Researcher: The target is a GST C-terminal domain-containing protein from Cicadellinae.

Target sequence: MPLVLYYLAPSPPARTVNLVLHALDLPVEYKTVDLFKKEHLAPEFLKGGIALRNEAPTPELIEKVKVVQENIEKLLTGNKFMAGDTLTVADYSFITLVDLVEVYCPPDGKFPLTKEWVSRCQSSMKDFEKANKEGSEIIVNVVQNFISKS

Starting minibinder sequence: MVKYFRNMFSFFLKLSGNEEAKEKLDELLEDFREKSKKNKGLLKEALKSPAEFLKYVFGYSPDDKVDDDD

Predicted starting complex, target first:
């Protein structure tokens, strides 16, 4: 039976799953879901978040973003990757968030370990550009537009 | 922590009838469980922040399950 991925390229967890499938060399059939058409959406995406409702970021969101950035940097203190010396599912989980969190809170030199880790992920994760970076551009562009208007 | 990732896989993947995929994903999660032992407390806490962020931005959060795999 073919493995089916219900793929939402703007979604970080969907891209996390996609990166994992590429790393494991699992052949997959993609069933693409268009968030903006709201067809066949998973229940969580039917609720929508601030990005899907075109809402400006709040101080509460900015604080949550800063906590993500701080936790990534803290985990990398003394570690090459999120759980130690090798890639694990934790790296795939965090790496798909980075472009978006940095749109909300530019790091401005504050997270040098994260910067180095992102470079290591780019060189270490199979099909990083196709499986992750291309999909992240969609949501980053949407969010950049709203941040520039705030 | 492993349950957080199992829930993510179950949400996006249709695995029925593909035992190879199930086995490879289980091996990946067991590898993570073993490697995360050294820093389990910090990593467990750190994984809550992506879940809260995702819920806020996308309406999706598996955060209720981060603590169950210990």
């Amino acid at each position: 039976m073919p493995l089916v991925l219900y793929y939402l390229a703007p979604s970080p967890p969907a891209r996390t799953v996609n990166l994992v499938l590429h790393a494991l060399d699992l052949p997959v059939e993609y069933k693409t879901v268009d968030l903006f058409k709201k067809e066949h959406l998973a229940p969580e995406f039917l609720k929508g978040g601030i990005a899907l409702r075109n809402e400006a970021p709040t101080p509460e969101l900015i604080e949550k973003v800063k906590v993500v950035q701080e936790n990534i940097e803290k985990l990398l203190t003394g570690n090459k990757f999120m759980a130690g010396d090798t890639l694990t599912v934790a790296d795939y989980s965090f790496i798909t968030l980075v472009d978006l969190v940095e749109v909300y809170c530019p790091p401005d030199g504050k997270f040098p370990l994260t910067k180095e880790w992102v470079s290591r992920c780019q060189s270490s994760m199979k099909d990083f550009e196709k499986a992750n970076k291309e999909g992240s551009e969609i949501i980053v562009n949407v969010v950049q537009n709203f941040i520039s208007k705030s | 922590m492993v349950k957080y990732f199992r829930n993510m896989f179950s949400f996006f993947l249709k695995l029925s009838g593909n035992e190879e995929a199930k086995e490879k994903l289980d091996e990946l999660l067991e590898d993570f469980r073993e490697k995360s032992k050294k820093n389990k407390g910090l990593l467990k806490e750190a994984l809550k922040s992506p879940a809260e962020f995702l819920k806020y931005v996308f309406g999706y959060s598996p955060d209720d399950k981060v603590d169950d795999d210990d």

All structures and outcomes here are computed predictions, not measurements.

The first trial changes binder L to D at position 13 and L to G at position 43. What happens?

Modeller: The design is less likely to bind, by the model, so the start remains the reference, our best so far. Binder L13 rests against target L5, V17 and L21, whereas D13 finds no steady partner, and G43 only grazes target L75. Backbone hydrogen bonds to target V4 and Y6 also vanish. A charge probably suits that hydrophobic patch poorly, though glycine may also destabilize the binder's third helix.

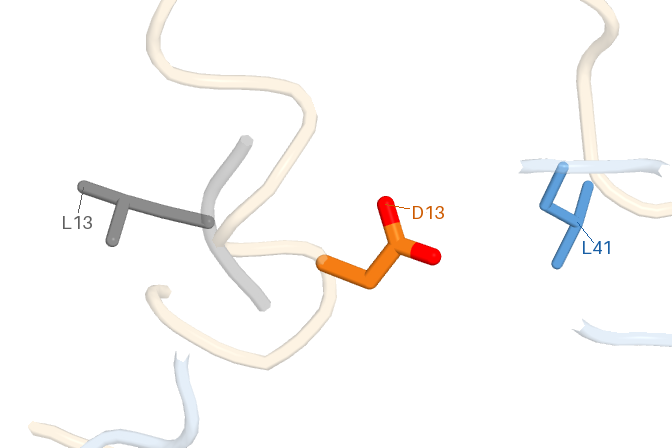
Binder L to D at position 13 is shown with target L41, with the old side chain gray, the new orange and the target blue. Each close-up shows one of several predicted models, with close polar atoms joined by dashes; the description keeps to bonds found in a majority of the models.

Researcher: What about K to H at position 35 with L to V at position 54?

Modeller: Predicted binding is about unchanged, and neither edit is kept. Binder H35 touches target T86 without lysine's hydrogen bond, while V54 keeps target P12 and P13 but loses L97. These losses seem tolerable.

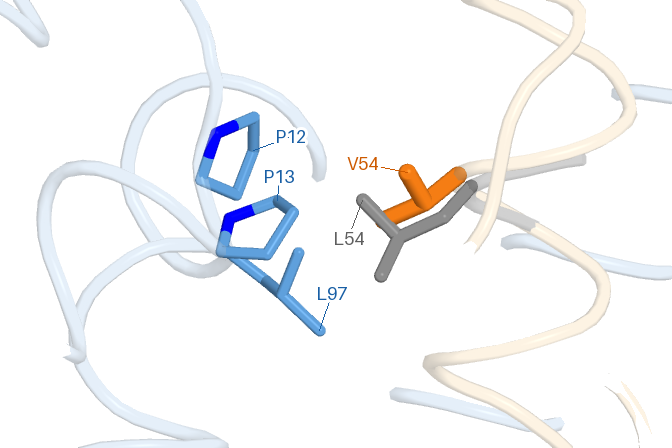
Binder L to V at position 54 appears beside target P12, P13 and L97.

Researcher: And F to L at position 32 with F to I at position 58?

Modeller: The model finds this about as likely to bind, so the reference stays. Binder L32 retains target V89 but loses T88 and A90. Binder position 58 trades target P12, L100 and I139 for S11 and P13. New hydrogen bonds elsewhere, to the target backbone at A51 and M82, may compensate.

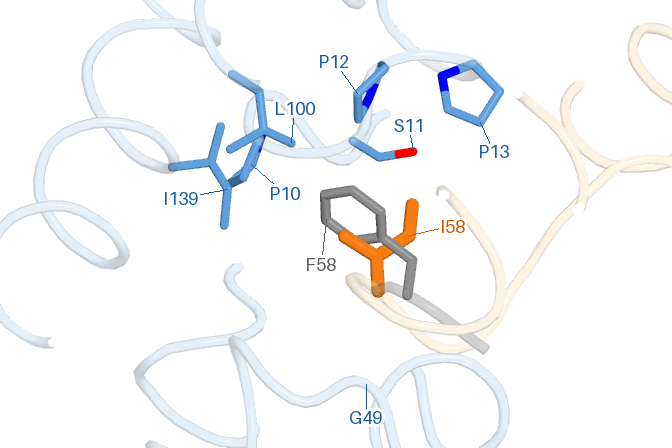
Binder F to I at position 58 is drawn with target S11, P12, P13, L100 and I139.

Researcher: Suppose F to I at position 58 comes with S to K at position 10.

Modeller: Again the predicted chance of binding holds level, and nothing carries forward. Binder position 10 has no steady target contact either way. Binder I58 now meets target P13 and F45, and its neighbour V57 again bonds to the backbone of target A51, perhaps offsetting the lost ring.

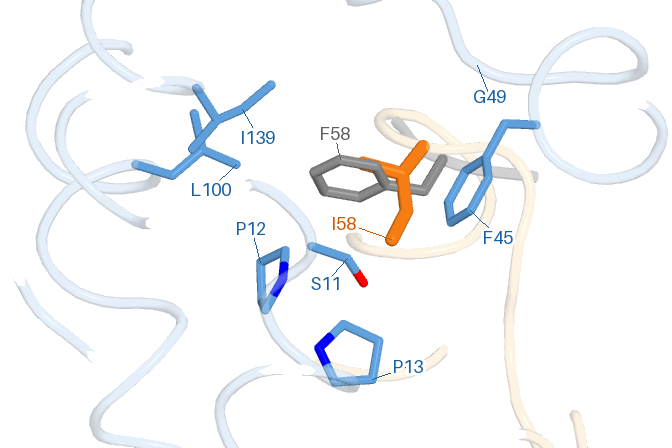
Target P12, P13, F45 and L100 accompany binder F to I at position 58.

Researcher: How do L to E at position 13 and F to V at position 58 fare?

Modeller: They make binding less likely, by the model, and are dropped. Binder E13 keeps only target V17, and V58 only target P12. Both acidic replacements at binder position 13 accompany a setback, suggesting a need for hydrophobic bulk, although neither comes alone.

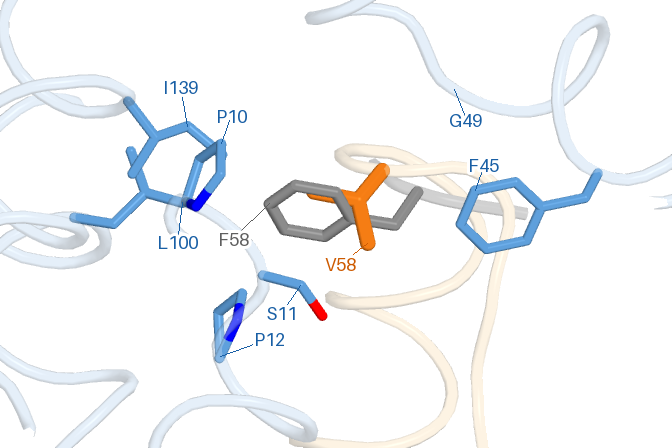
Binder F to V at position 58 is shown among target P12, F45, L100 and I139.

Researcher: What follows from F to H at position 12 and K to N at position 14?

Modeller: This design is more likely to bind, by the model, and becomes the reference. Binder H12 keeps the backbone hydrogen bond to target Y6 and the packing against P13, A14 and V17, losing F45. Binder N14 preserves the backbone bond to target V4. The contacts don't explain the gain.

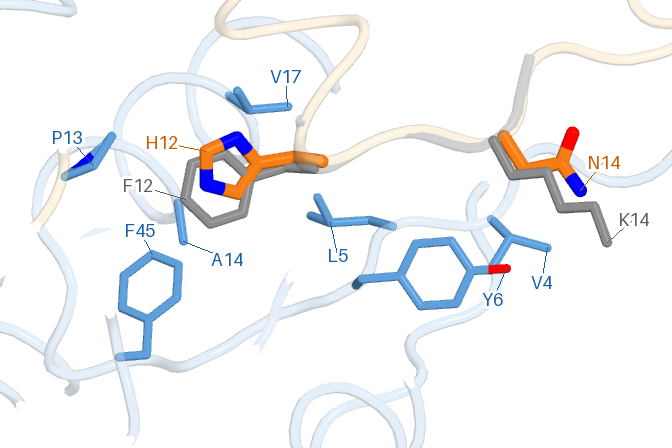
Binder F to H at position 12 and K to N at position 14 appear with target V4, Y6, P13, V17 and F45.

Researcher: What about L to F at position 42 and A to L at position 46?

Modeller: Modelled binding becomes less likely, so both are discarded. Binder F42 adds target N71, while L46 exchanges target L75 for I72 and F94. Meanwhile binder S49 loses its hydrogen bond to target N71, and binder L43 leaves target L75. The extra bulk may unseat the binder's third helix.

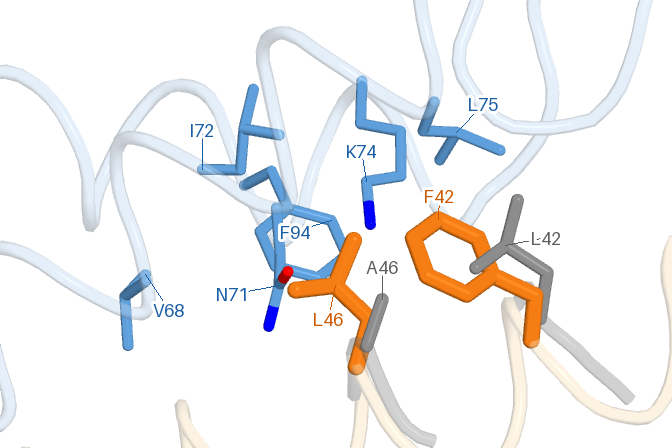
Binder L to F at position 42 and A to L at position 46 are drawn with target N71, I72, L75 and F94.

Researcher: And L to R at position 15 with N to D at position 18?

Modeller: The model rates that less likely to bind, and the reference stands. Binder R15 still lies against target L3, but D18 loses asparagine's hydrogen bond to the backbone of target M1. Aspartate's side chain normally cannot donate a hydrogen bond, which could matter in this loop.

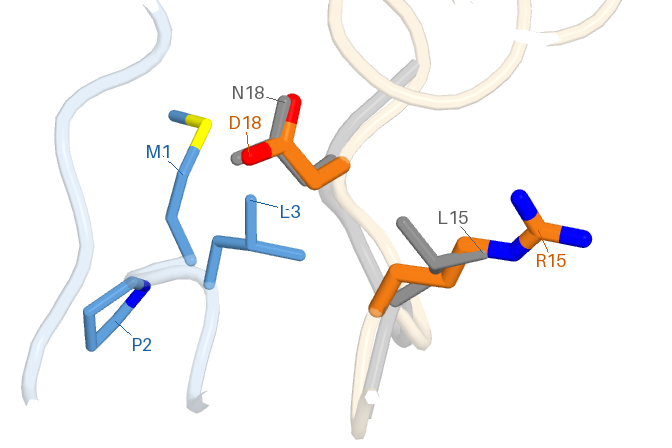
Target M1, P2 and L3 accompany binder L to R at position 15 and N to D at position 18.

Researcher: How about F to Y at position 5 and K to I at position 24?

Modeller: There is little change in predicted binding, and neither is adopted. Binder Y5 covers target V89 and S93 as phenylalanine does. Binder I24 keeps target L24 and L26 but loses lysine's hydrogen bond to the target backbone, so that bond looks dispensable.

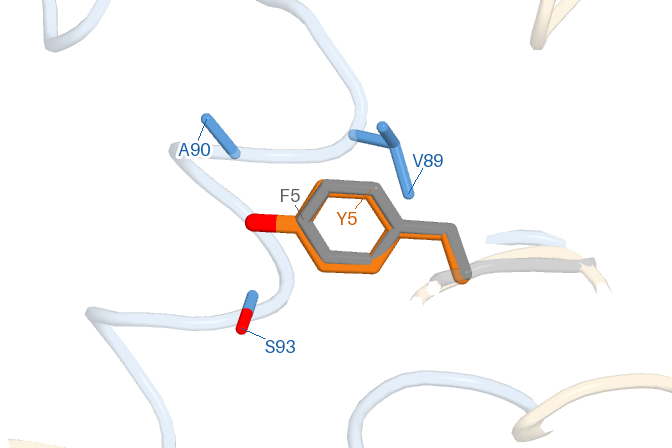
Binder F to Y at position 5 appears with target V89, A90 and S93.

Researcher: Take K to A at position 24 with F to W at position 53.

Modeller: That pair is less likely to bind, by the model, and is set aside. Binder A24 hardly reaches target L24 and L26. Binder W53 keeps phenylalanine's partners, but nearby S49 loses target V67 and V68. Lost packing from alanine or crowding from tryptophan could be responsible.

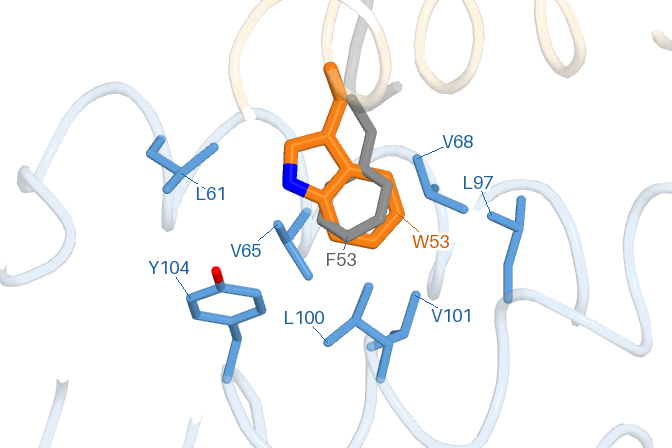
Binder F to W at position 53 is shown among target L61, V65, L97, L100, V101 and Y104.

Researcher: What do N to H at position 18 and Y to M at position 56 do?

Modeller: They make binding more likely, by the model, and both enter the reference. Binder H18 hydrogen-bonds to the target backbone at P2 as well as M1, and leans on P2 and L3. Binder N14 adds bonds to the backbone of target P2 and V4. Binder M56 lies against target E60 and L61, giving up tyrosine's contacts with I50 and K64. The richer loop network plausibly helps, but the two effects aren't separated.

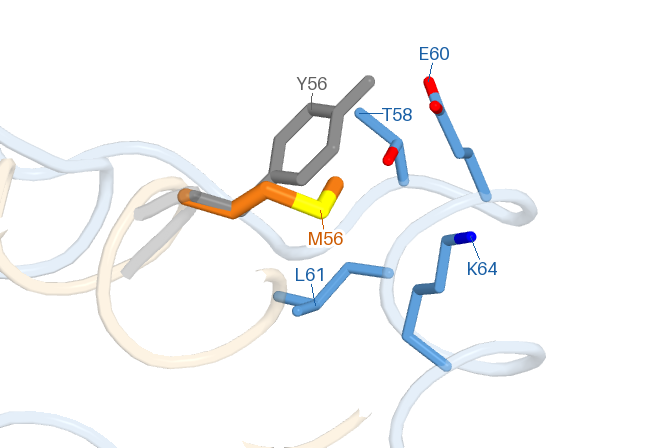
Binder Y to M at position 56 is drawn with target T58, E60, L61 and K64.

Researcher: And H to L at position 12 with F to I at position 58?

Modeller: The predicted likelihood of binding falls, so the reference holds. Binder L12 keeps its backbone bond but loses target A14, and I58 contacts only target P13. Since isoleucine is tolerated there in earlier trials, leucine is the likelier cause, though the background now differs.

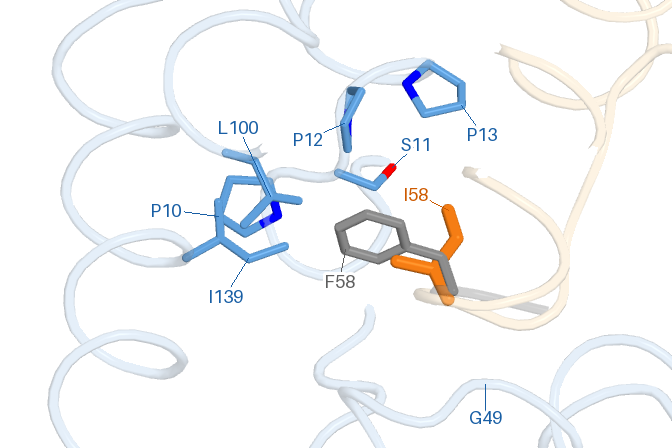
Target P12, P13, L100 and I139 are shown with binder F to I at position 58.

Researcher: What about M to Q at position 8 and S to K at position 36?

Modeller: By the model, the design is less likely to bind, and neither edit stays. Binder M8 nestles against target P13, T16 and V17, whereas Q8 merely brushes P13 and V17. Binder position 36 only skims target A83 either way, so a polar group replacing hydrophobic packing at position 8 is the probable cost.

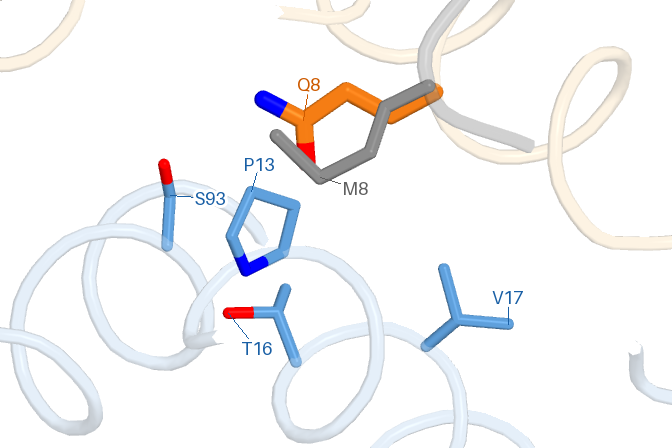
Binder M to Q at position 8 appears beside target P13, T16 and V17.

Researcher: How do P to E at position 50 and E to D at position 52 fare?

Modeller: The model makes this design more likely to bind, and it becomes the reference. Binder E50 loses target V68 but keeps F94 and L97 and adds a hydrogen bond to S93. Binder S49 regains its bond to target N71, while D52, like the glutamate before it, scarcely meets target K64. The added bonds may help, as may removing proline from a helix, though neither edit is isolated.

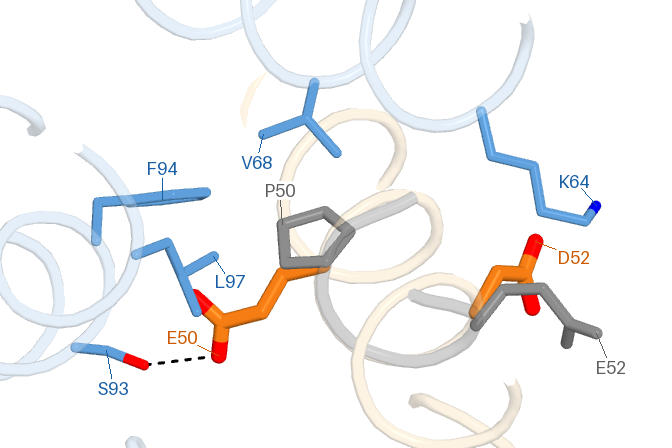
Binder P to E at position 50 and E to D at position 52 are drawn with target K64, S93, F94 and L97.

Researcher: Consider L to Y at position 47 with E to L at position 50.

Modeller: Binding is predicted to be less likely, so both are dropped. Binder Y47 and L50 each touch target S93 and F94, but glutamate's hydrogen bond to S93 is gone. That fits a useful polar contact, although tyrosine's bulk could also interfere.

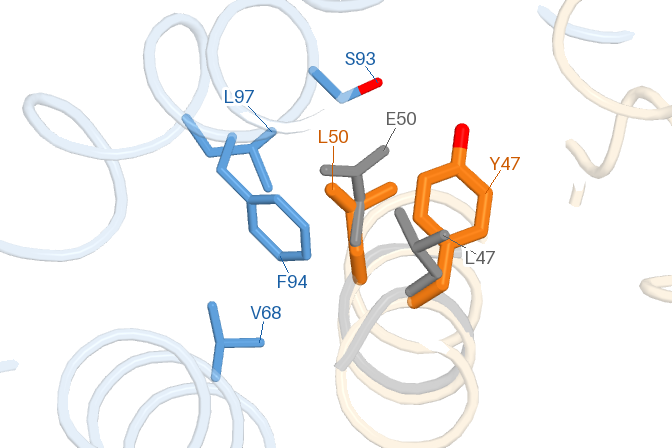
Target S93, F94 and L97 accompany binder L to Y at position 47 and E to L at position 50.

Researcher: And H to D at position 18 with F to M at position 53?

Modeller: This is less likely to bind, by the model, and the reference remains. Binder D18 loses the bonds to target M1 and P2, and binder N14 loses its side-chain bonds too. Binder M53 gains target V68 but gives up L61, L97 and Y104. Either the thinner loop network or the emptier pocket could explain it.

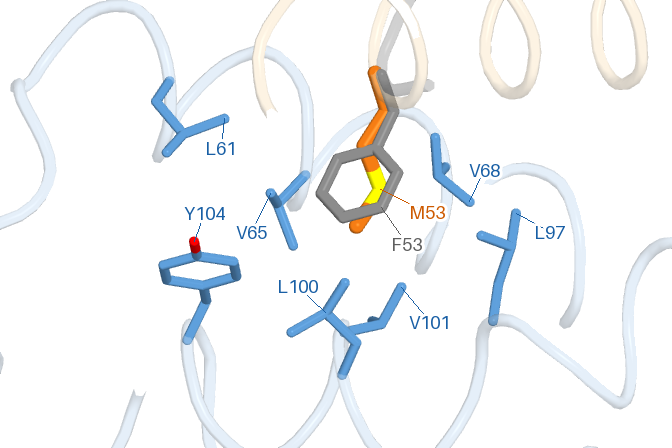
Binder F to M at position 53 is shown with target L61, V68, L97 and Y104.

Researcher: What about N to K at position 14 and F to L at position 58?

Modeller: They lower the modelled chance of binding and aren't kept. Binder K14 retains only the backbone pairing with target V4, and binder H18 loses its bond to target M1. Binder L58 makes only glancing contacts where phenylalanine sits against target P12, L100 and I139. Both edits may contribute.

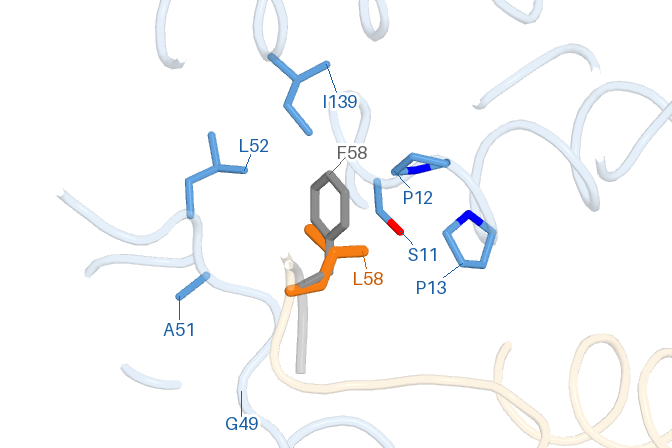
Binder F to L at position 58 appears among target S11, P12, P13, G49, L52 and I139.

Researcher: Which design is best overall?

Modeller: The one carrying binder H12, N14, H18, E50, D52 and M56. By the model, it is far more likely to bind than the start, and its interface is confidently predicted.

Final sequence: MVKYFRNMFSFHLNLSGHEEAKEKLDELLEDFREKSKKNKGLLKEALKSEADFLKMVFGYSPDDKVDDDD

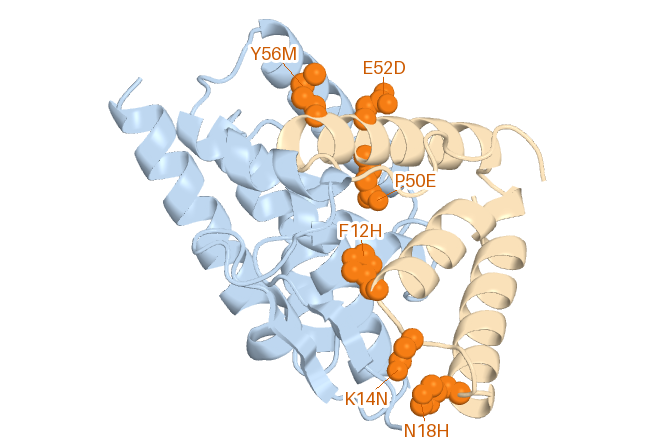
The whole final complex shows the target in pale blue, the binder in pale orange and the side chains that differ from the start as orange spheres.

Researcher: So what does this target want from a binder?

Modeller: The predictions favor hydrophobic packing supported by well-placed hydrogen bonds, though paired edits leave individual preferences as inferences. They favor nonpolar binder M8 and L13 around target V17, and phenylalanine at binder position 53 between target L61, L97 and Y104. For polar contacts, they favor binder N14 and H18 bonding to the target's N-terminal backbone, and binder E50 reaching target S93. Histidine is preferred at binder position 12, whose backbone pairs with target Y6. Binder position 58 keeps phenylalanine, although isoleucine can be tolerated.

On the binder, the predictions argue against acids at positions 13 and 18, glutamine at 8, added bulk at 42 and 46 together, and tiny side chains at 24 or 43.